The target is the flagellar transcriptional regulator FlhD from Betaproteobacteria.

Target sequence: MGTNQILDEIREVNLSYLLLAQQMLREDRIAAMYRLGIDEDIADILVKLTNSQLLKMAGSNMLLCRFRFDDSLIAEILTSHKQDRALTQSHAAILMAGLPAEKIS

Starting binder sequence: SPYKYRLEMVDDGVNLRVIVVLDPESREVVGESAAPKDNELGRELAMKMYRLMRRILVFNGLIPESQ

Here is the predicted structure of the unmutated complex.
């Protein structure tokens, strides 16, 4: 129940993020690249995605936009739902996918 | 209180910020995301991020369902 609803909400966030990113790139490409933290290759890909491609990308199990979490909050999420540890770990993994790679590894 | 976190949406003049705050005294921000407030897609993103974060925090017992 909770995992399916969270995955649906991640899809909704990803779609909104991709649409916003496209709009920003079309209005001011250089500013958008700095604000989104992407290079020209990724910017070229994002701006050219069709609606069908956007929907497919949005359906990933990973947050495409960044949500910063302090380690203490991640730890609380990982330990807070003791009856369903697998679901808790799935939620934390989804949230940790938005962290910088050097912090995760 | 059994709940030490609060989920808030804050307008900082440029962005809508979705924040998770340690409550009550420290007000330390321990989770954060933001989207431009003067953009309809940005406002939609902020609302969806708030809902997503609320659902995760409620599911994990970190904030109340009645928030």

All structures and binding outcomes described here are computed predictions, not measurements.

## Step 1: L52H/F59T

L52H/F59T is predicted to be very harmful. In the starting binder, both residues sit on the helix: L52 rests against the target's E9, I10, V13 and L63, and F59 against its G2, L87 and H91. The variant cannot be placed reliably on the target. A polar histidine may suit the largely greasy site around position 52 poorly, though the shrinking of F59 could also contribute.

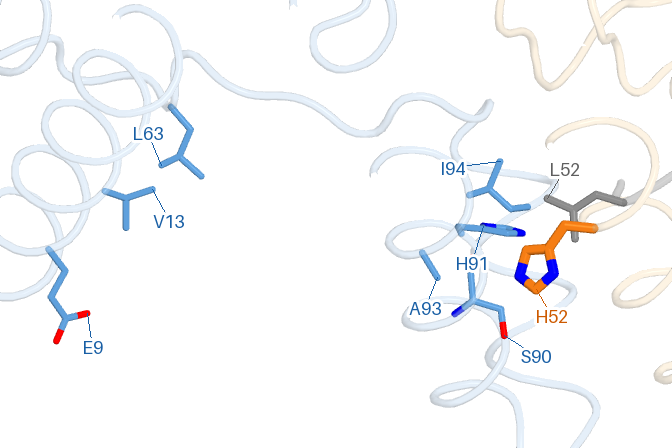
L52H near the target's E9, V13, L63 and H91, with the old side chain gray, the new one orange and target residues blue. In every panel, a dashed line is a polar contact in that particular model; the text follows the consensus of the predictions, so the two can differ.

## Step 2: L52D/I56L

The starting design with L52D/I56L gives a large predicted loss. No dependable binding mode emerges. Aspartate would put a negative charge among hydrophobic side chains and beside the target's negative E9. That makes it a likelier cause than the conservative swap at binder I56, which touches target I6, but the two are not tested apart.

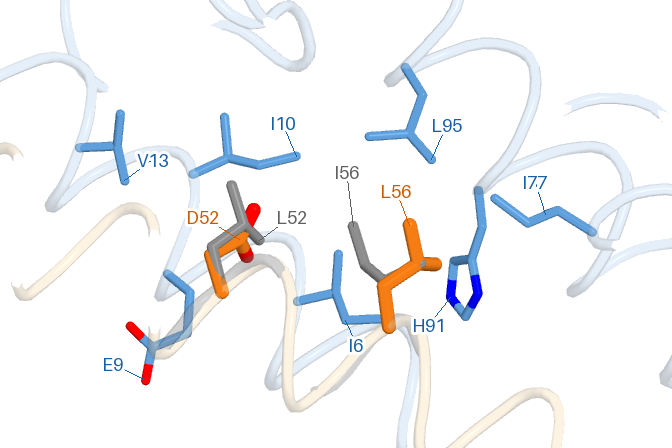
L52D/I56L laid onto the earlier design's pose, with the target's I6, E9, I10 and V13.

## Step 3: N15Y/L45A

N15Y/L45A is predicted to be strongly deleterious. The binder's N15, on its second strand, only grazes target R35, whereas its helical L45 fits against target V13, S16 and Y17. Alanine would leave much of that space empty, which may be why the model finds no convincing complex.

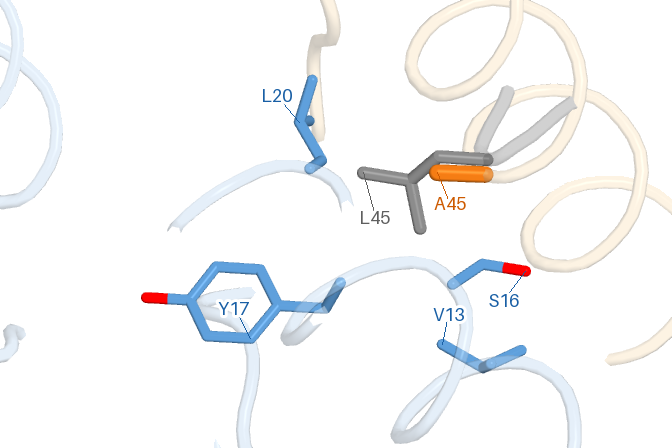
L45A with the target's V13, S16, Y17 and L20.

## Step 4: V30N/L45Q

A large predicted loss follows from V30N/L45Q. The binder's V30, on its third strand, lies against target D70 and shares a backbone hydrogen bond with it, a bond asparagine could also make. Glutamine at 45 brings a polar amide to the surface that leucine covered. The variant's placement is uncertain, so neither change can be singled out.

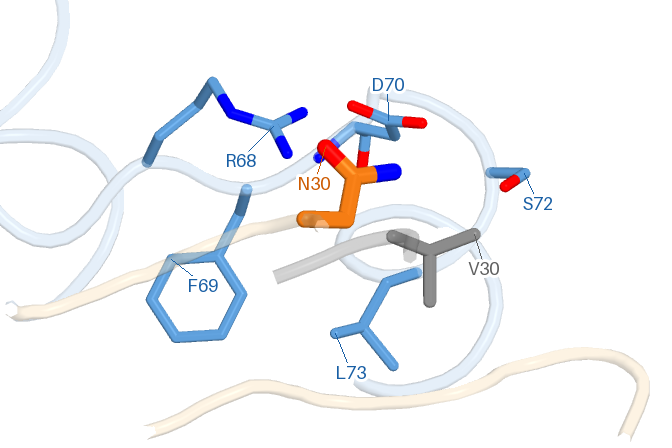
V30N laid onto the earlier design's pose, with the target's R68, F69, D70 and L73.

## Step 5: K4D/Y5K

K4D/Y5K is predicted to be harmful. Originally, binder K4 forms a salt bridge with target E76, and Y5 leans on L73 and E76. D4 makes no lasting contact, while K5 takes over the salt bridge and still touches L73. Elsewhere, binder N60 gains a hydrogen bond to target T88, and binder R51 loses its salt bridge to E9. Moving the positive charge along by one residue apparently fails to make up for the lost aromatic ring and charge pairing.

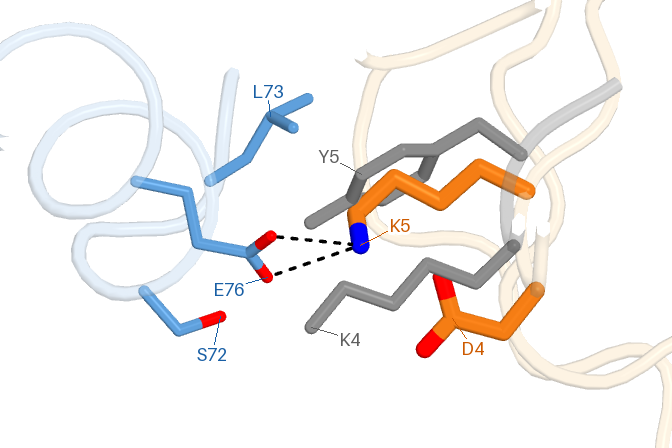
K4D/Y5K with the target's S72, L73 and E76.

## Step 6: E32L/L45I

For E32L/L45I, the predicted loss is large. The binder's E32, on the third strand, holds target R68 through both a backbone hydrogen bond and a salt bridge, and leucine cannot form the latter. Isoleucine keeps position 45 hydrophobic but branches closer to the backbone, which may spoil its fit. No trustworthy complex is available to distinguish these explanations.

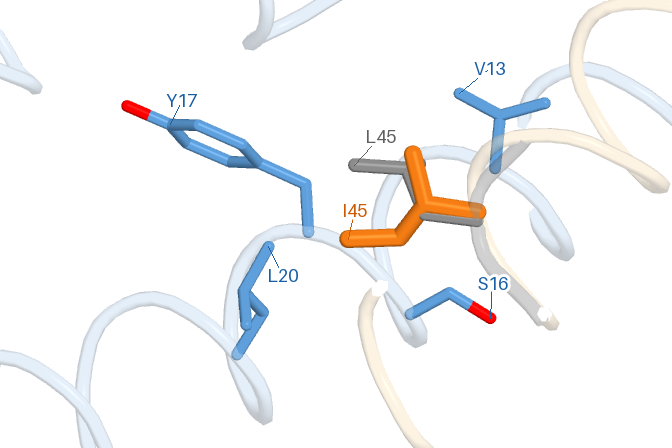
L45I laid onto the earlier design's pose, with the target's V13, S16, Y17 and L20.

## Step 7: V20I/L22K

V20I/L22K is predicted to be beneficial. Both positions lie on the binder's second strand. V20 touches only target L73, but the larger I20 also reaches F67 and F69. K22 brushes target S72, where leucine had no regular partner, and binder M49 loses contact with F67. Better filling of this hydrophobic patch is the likeliest source of the gain. Both changes carry forward in the best design so far.

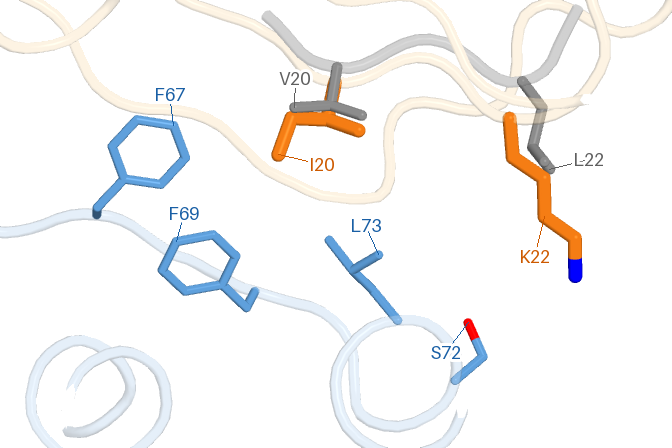
V20I/L22K with the target's F67, F69, S72 and L73.

## Step 8: F59E/N60E

Adding F59E/N60E at the end of the binder's helix brings a predicted gain. E59 trades phenylalanine's packing against target L87 and H91 for a hydrogen bond to H91. E60 keeps asparagine's contact with I77 and hydrogen bond to H91, gives up the bond to S80, and adds packing against K82 and H91 and a backbone hydrogen bond to K82.

Nearby, binder L52 reaches target I6 and binder I56 reaches I94. The binder's M49 shifts from C65 to F67, and its S33 loses a bond to the R66 backbone. Carboxylates plausibly suit this histidine and lysine neighborhood, although the repacking may also help. The pair is kept.

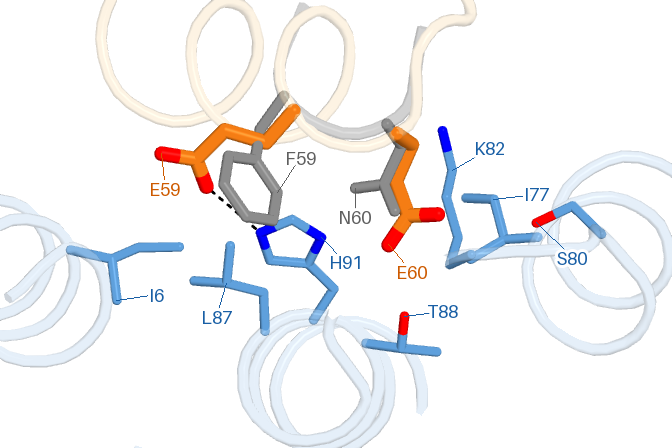
F59E/N60E with the target's I77, S80, K82, L87 and H91.

## Step 9: E28W/N39A/R51L/I56R

Against the best design so far, E28W/N39A/R51L/I56R is predicted to be very harmful. The binder's E28 sits near the like-charged target D70, while its N39 and R51 hardly touch the target. I56, however, nestles against target I6, H91 and I94. A long, charged arginine in that space is a plausible culprit, but the variant has no reliable placement to confirm it.

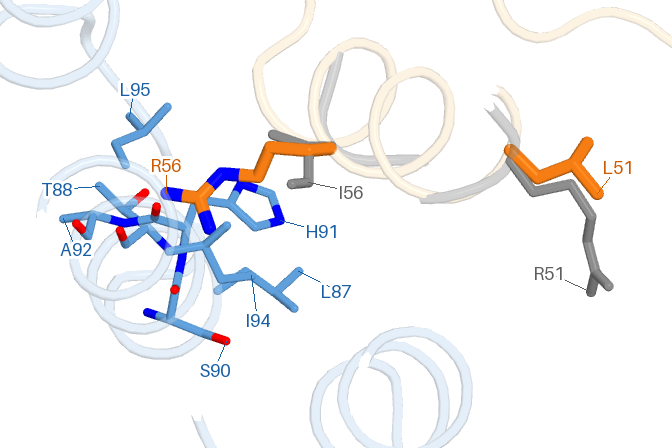
I56R/R51L laid onto the earlier design's pose, with the target's L87, H91, I94 and L95.

## Step 10: G31A/S33N/R55N/E60H

The combination G31A/S33N/R55N/E60H is predicted to be deleterious. Several contacts appear: binder A31 meets target F69, N33 hydrogen-bonds to the R66 backbone, and H60 bonds to S80 as well as H91, though it leaves K82. The short N55 still hydrogen-bonds to target E9 but lacks arginine's salt bridge and its reach to Q5 and I6. Binder I20 also lets go of F67, and I56 moves from H91 and I94 to L95. The new contacts seem not to repay the lost charge pairing and packing.

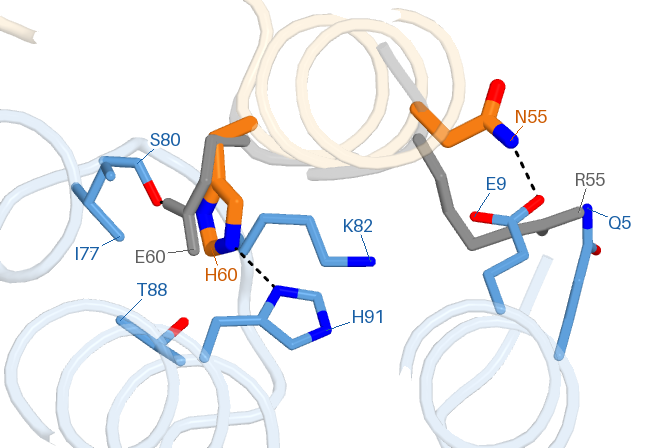
E60H/R55N with the target's Q5, E9, S80, K82 and H91.

## Step 11: G31W/E32V

G31W/E32V produces a large predicted loss. The binder's G31 lies close to the target's F67–F69 segment, between the residues that make backbone hydrogen bonds to that loop. Alanine fitted there in step 10, but tryptophan may be too bulky, and valine at 32 cannot form the salt bridge with target R68. The model does not settle on a bound arrangement.

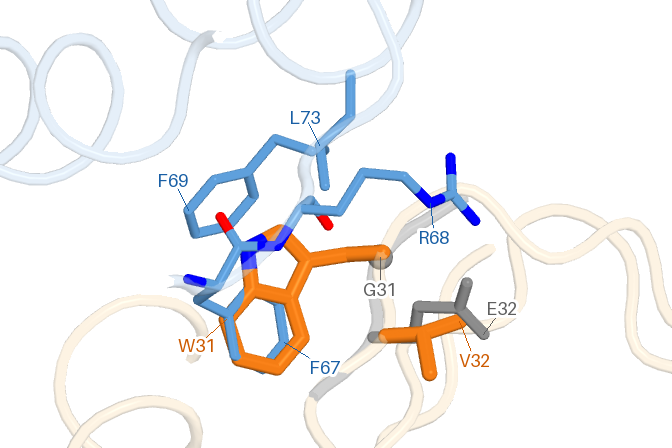
G31W/E32V laid onto the earlier design's pose, with the target's F67, R68, F69 and L73.

## Step 12: K22L/E28V/P36E/M49I

K22L/E28V/P36E/M49I is predicted to be strongly deleterious. Neither L22 nor V28 keeps a regular target contact. Binder P36 had rested on target L20, whereas E36 merely skims R35. On the helix, I49 keeps methionine's contact with F67 and adds V13. Binder N39 gains a hydrogen bond to target Q23, and E32 stops packing against R68. Uncovering L20 may matter, but these modest shifts do not explain so large a loss.

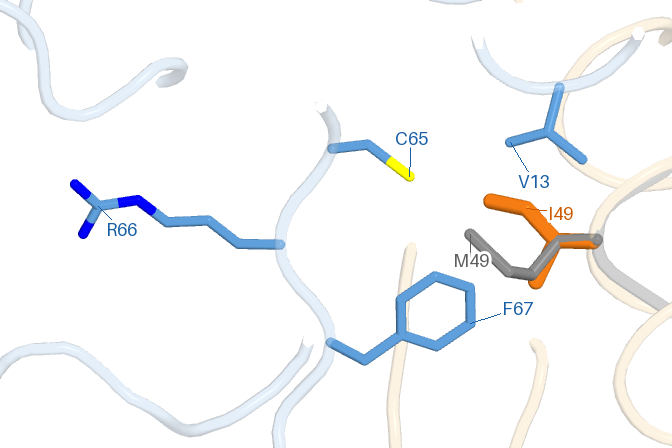
M49I with the target's V13, C65, R66 and F67.

## Step 13: E28Q/E32K/N39S/E60P

With E28Q/E32K/N39S/E60P, the design suffers a large predicted loss. Binder Q28 removes the like charge near target D70, and S39 stays peripheral. K32 retains the backbone bond to target R68 but replaces a salt bridge with adjacent positive charges. Proline, a poor helix former, abandons E60's contacts with I77, K82 and H91. Binder E59 also loses its bond to H91, and L52 its contact with I6. The changes at 32 and 60 are thus the likeliest causes.

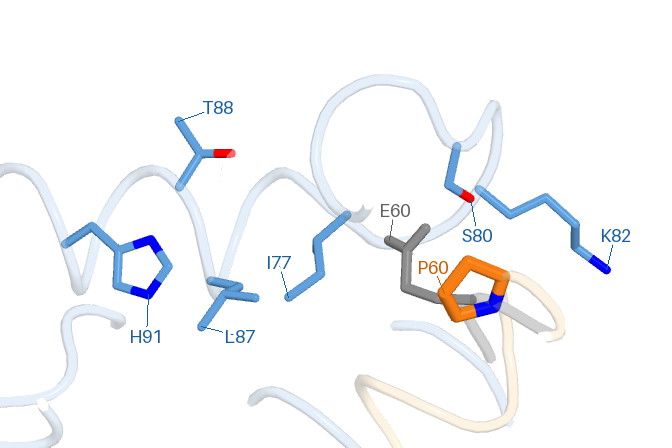
E60P with the target's I77, S80, K82 and H91.

## Step 14: V30N/I56Y

V30N/I56Y is predicted to be very harmful. Binder N30 preserves valine's backbone bond and packing and adds a hydrogen bond to target D70, yet nearby E32 loses its salt bridge and packing with R68. Y56 still touches target H91 and I94 but no longer I6, and binder K48 loses V13. New contacts, from binder E59 to G2 and I6 and from S33 to the R66 backbone, do not compensate. Either change could be disturbing the fit.

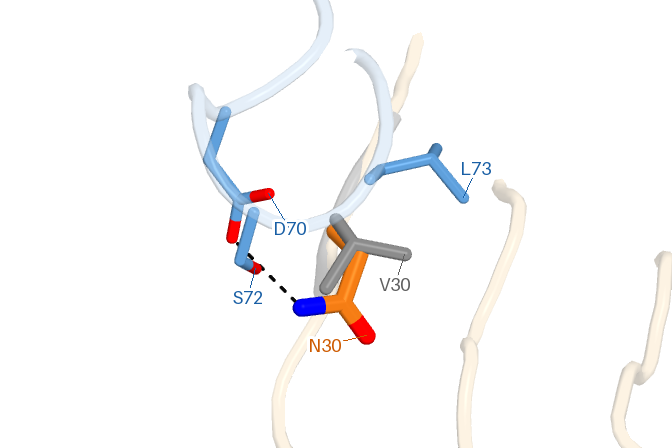
V30N with the target's D70, S72 and L73.

## Step 15: N15D/S26K/S33F/K48H

N15D/S26K/S33F/K48H is predicted to be helpful. Binder D15 turns a hydrogen bond with target R35 into a salt bridge, and F33 spreads over C65, R66 and F67, where serine packed only against F67. Loop position 26 stays clear of the target. H48 still rests on target E12 and V13 but forfeits lysine's salt bridge to E12 and hydrogen bond to S16. The gain probably comes from positions 15 and 33, though neither is tested alone. All these changes join the best design so far.

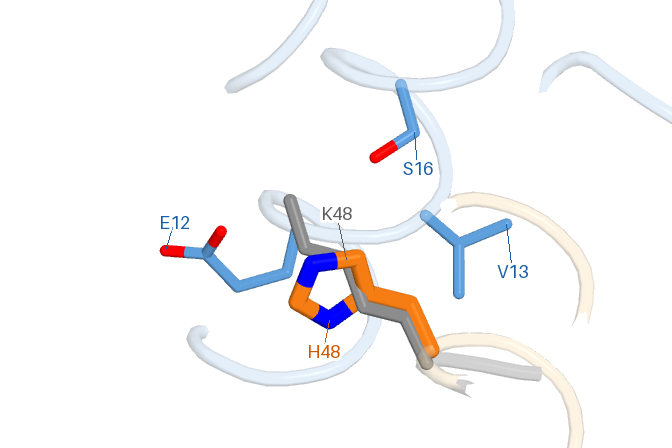
K48H with the target's E12, V13 and S16.

## Step 16: K4Y/G31D

The predicted loss from K4Y/G31D is large. Tyrosine cannot replace binder K4's salt bridge with target E76, and aspartate at 31 would press a charge toward the target's F67 and F69. Either could account for the lack of a credible complex.

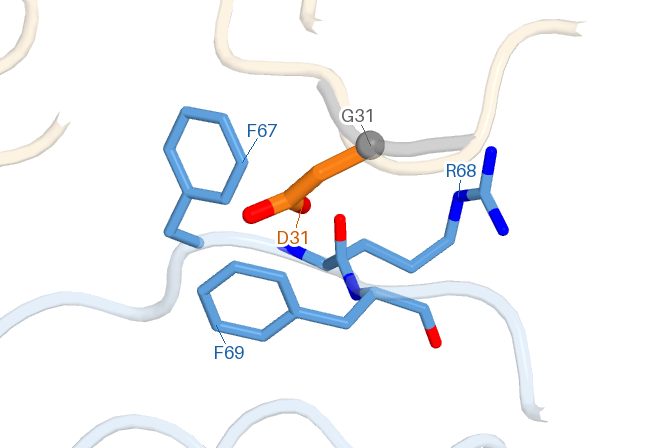
G31D laid onto the earlier design's pose, with the target's F67, R68 and F69.

## The best design and what FlhD favors

The best design overall comes from step 15 and carries N15D/V20I/L22K/S26K/S33F/K48H/F59E/N60E. It is a large predicted gain over the start, and its interface is modelled with confidence.

Final binder sequence: SPYKYRLEMVDDGVDLRVIIVKDPEKREVVGEFAAPKDNELGRELAMHMYRLMRRILVEEGLIPESQ

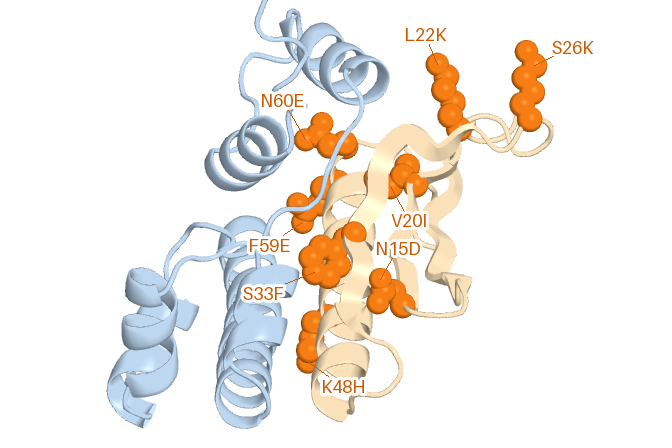
The whole final complex, with the target pale blue, the binder pale orange and side chains that differ from the start as orange spheres.

Because changes always come in groups, preferences at single positions remain inferences. The predictions favor a binder helix with a hydrophobic face: L41, L45 and L52 along the target's first helix, M49 and M53 against its F67 region, and I56 against its H91 and I94. Every variant that replaces L45, L52 or I56 is predicted to be deleterious, even those with conservative swaps.

On the binder's strands, the predictions favor backbone pairing from V30 and E32 to the target's D70 and R68, with glycine between them. Substantial hydrophobic side chains, I20 and F33, cover the target's patch around C65, F67, F69 and L73.

Around this core, the predictions favor complementary charges: binder K4 with target E76, D15 with R35, E32 with R68, and R55 with E9. Glutamates at binder 59 and 60 suit target H91, while the charge at 48 appears dispensable. They disfavor polar or charged residues at binder 45, 52 and 56, bulk or charge at 31, loss of the acid at 32, and proline at 60.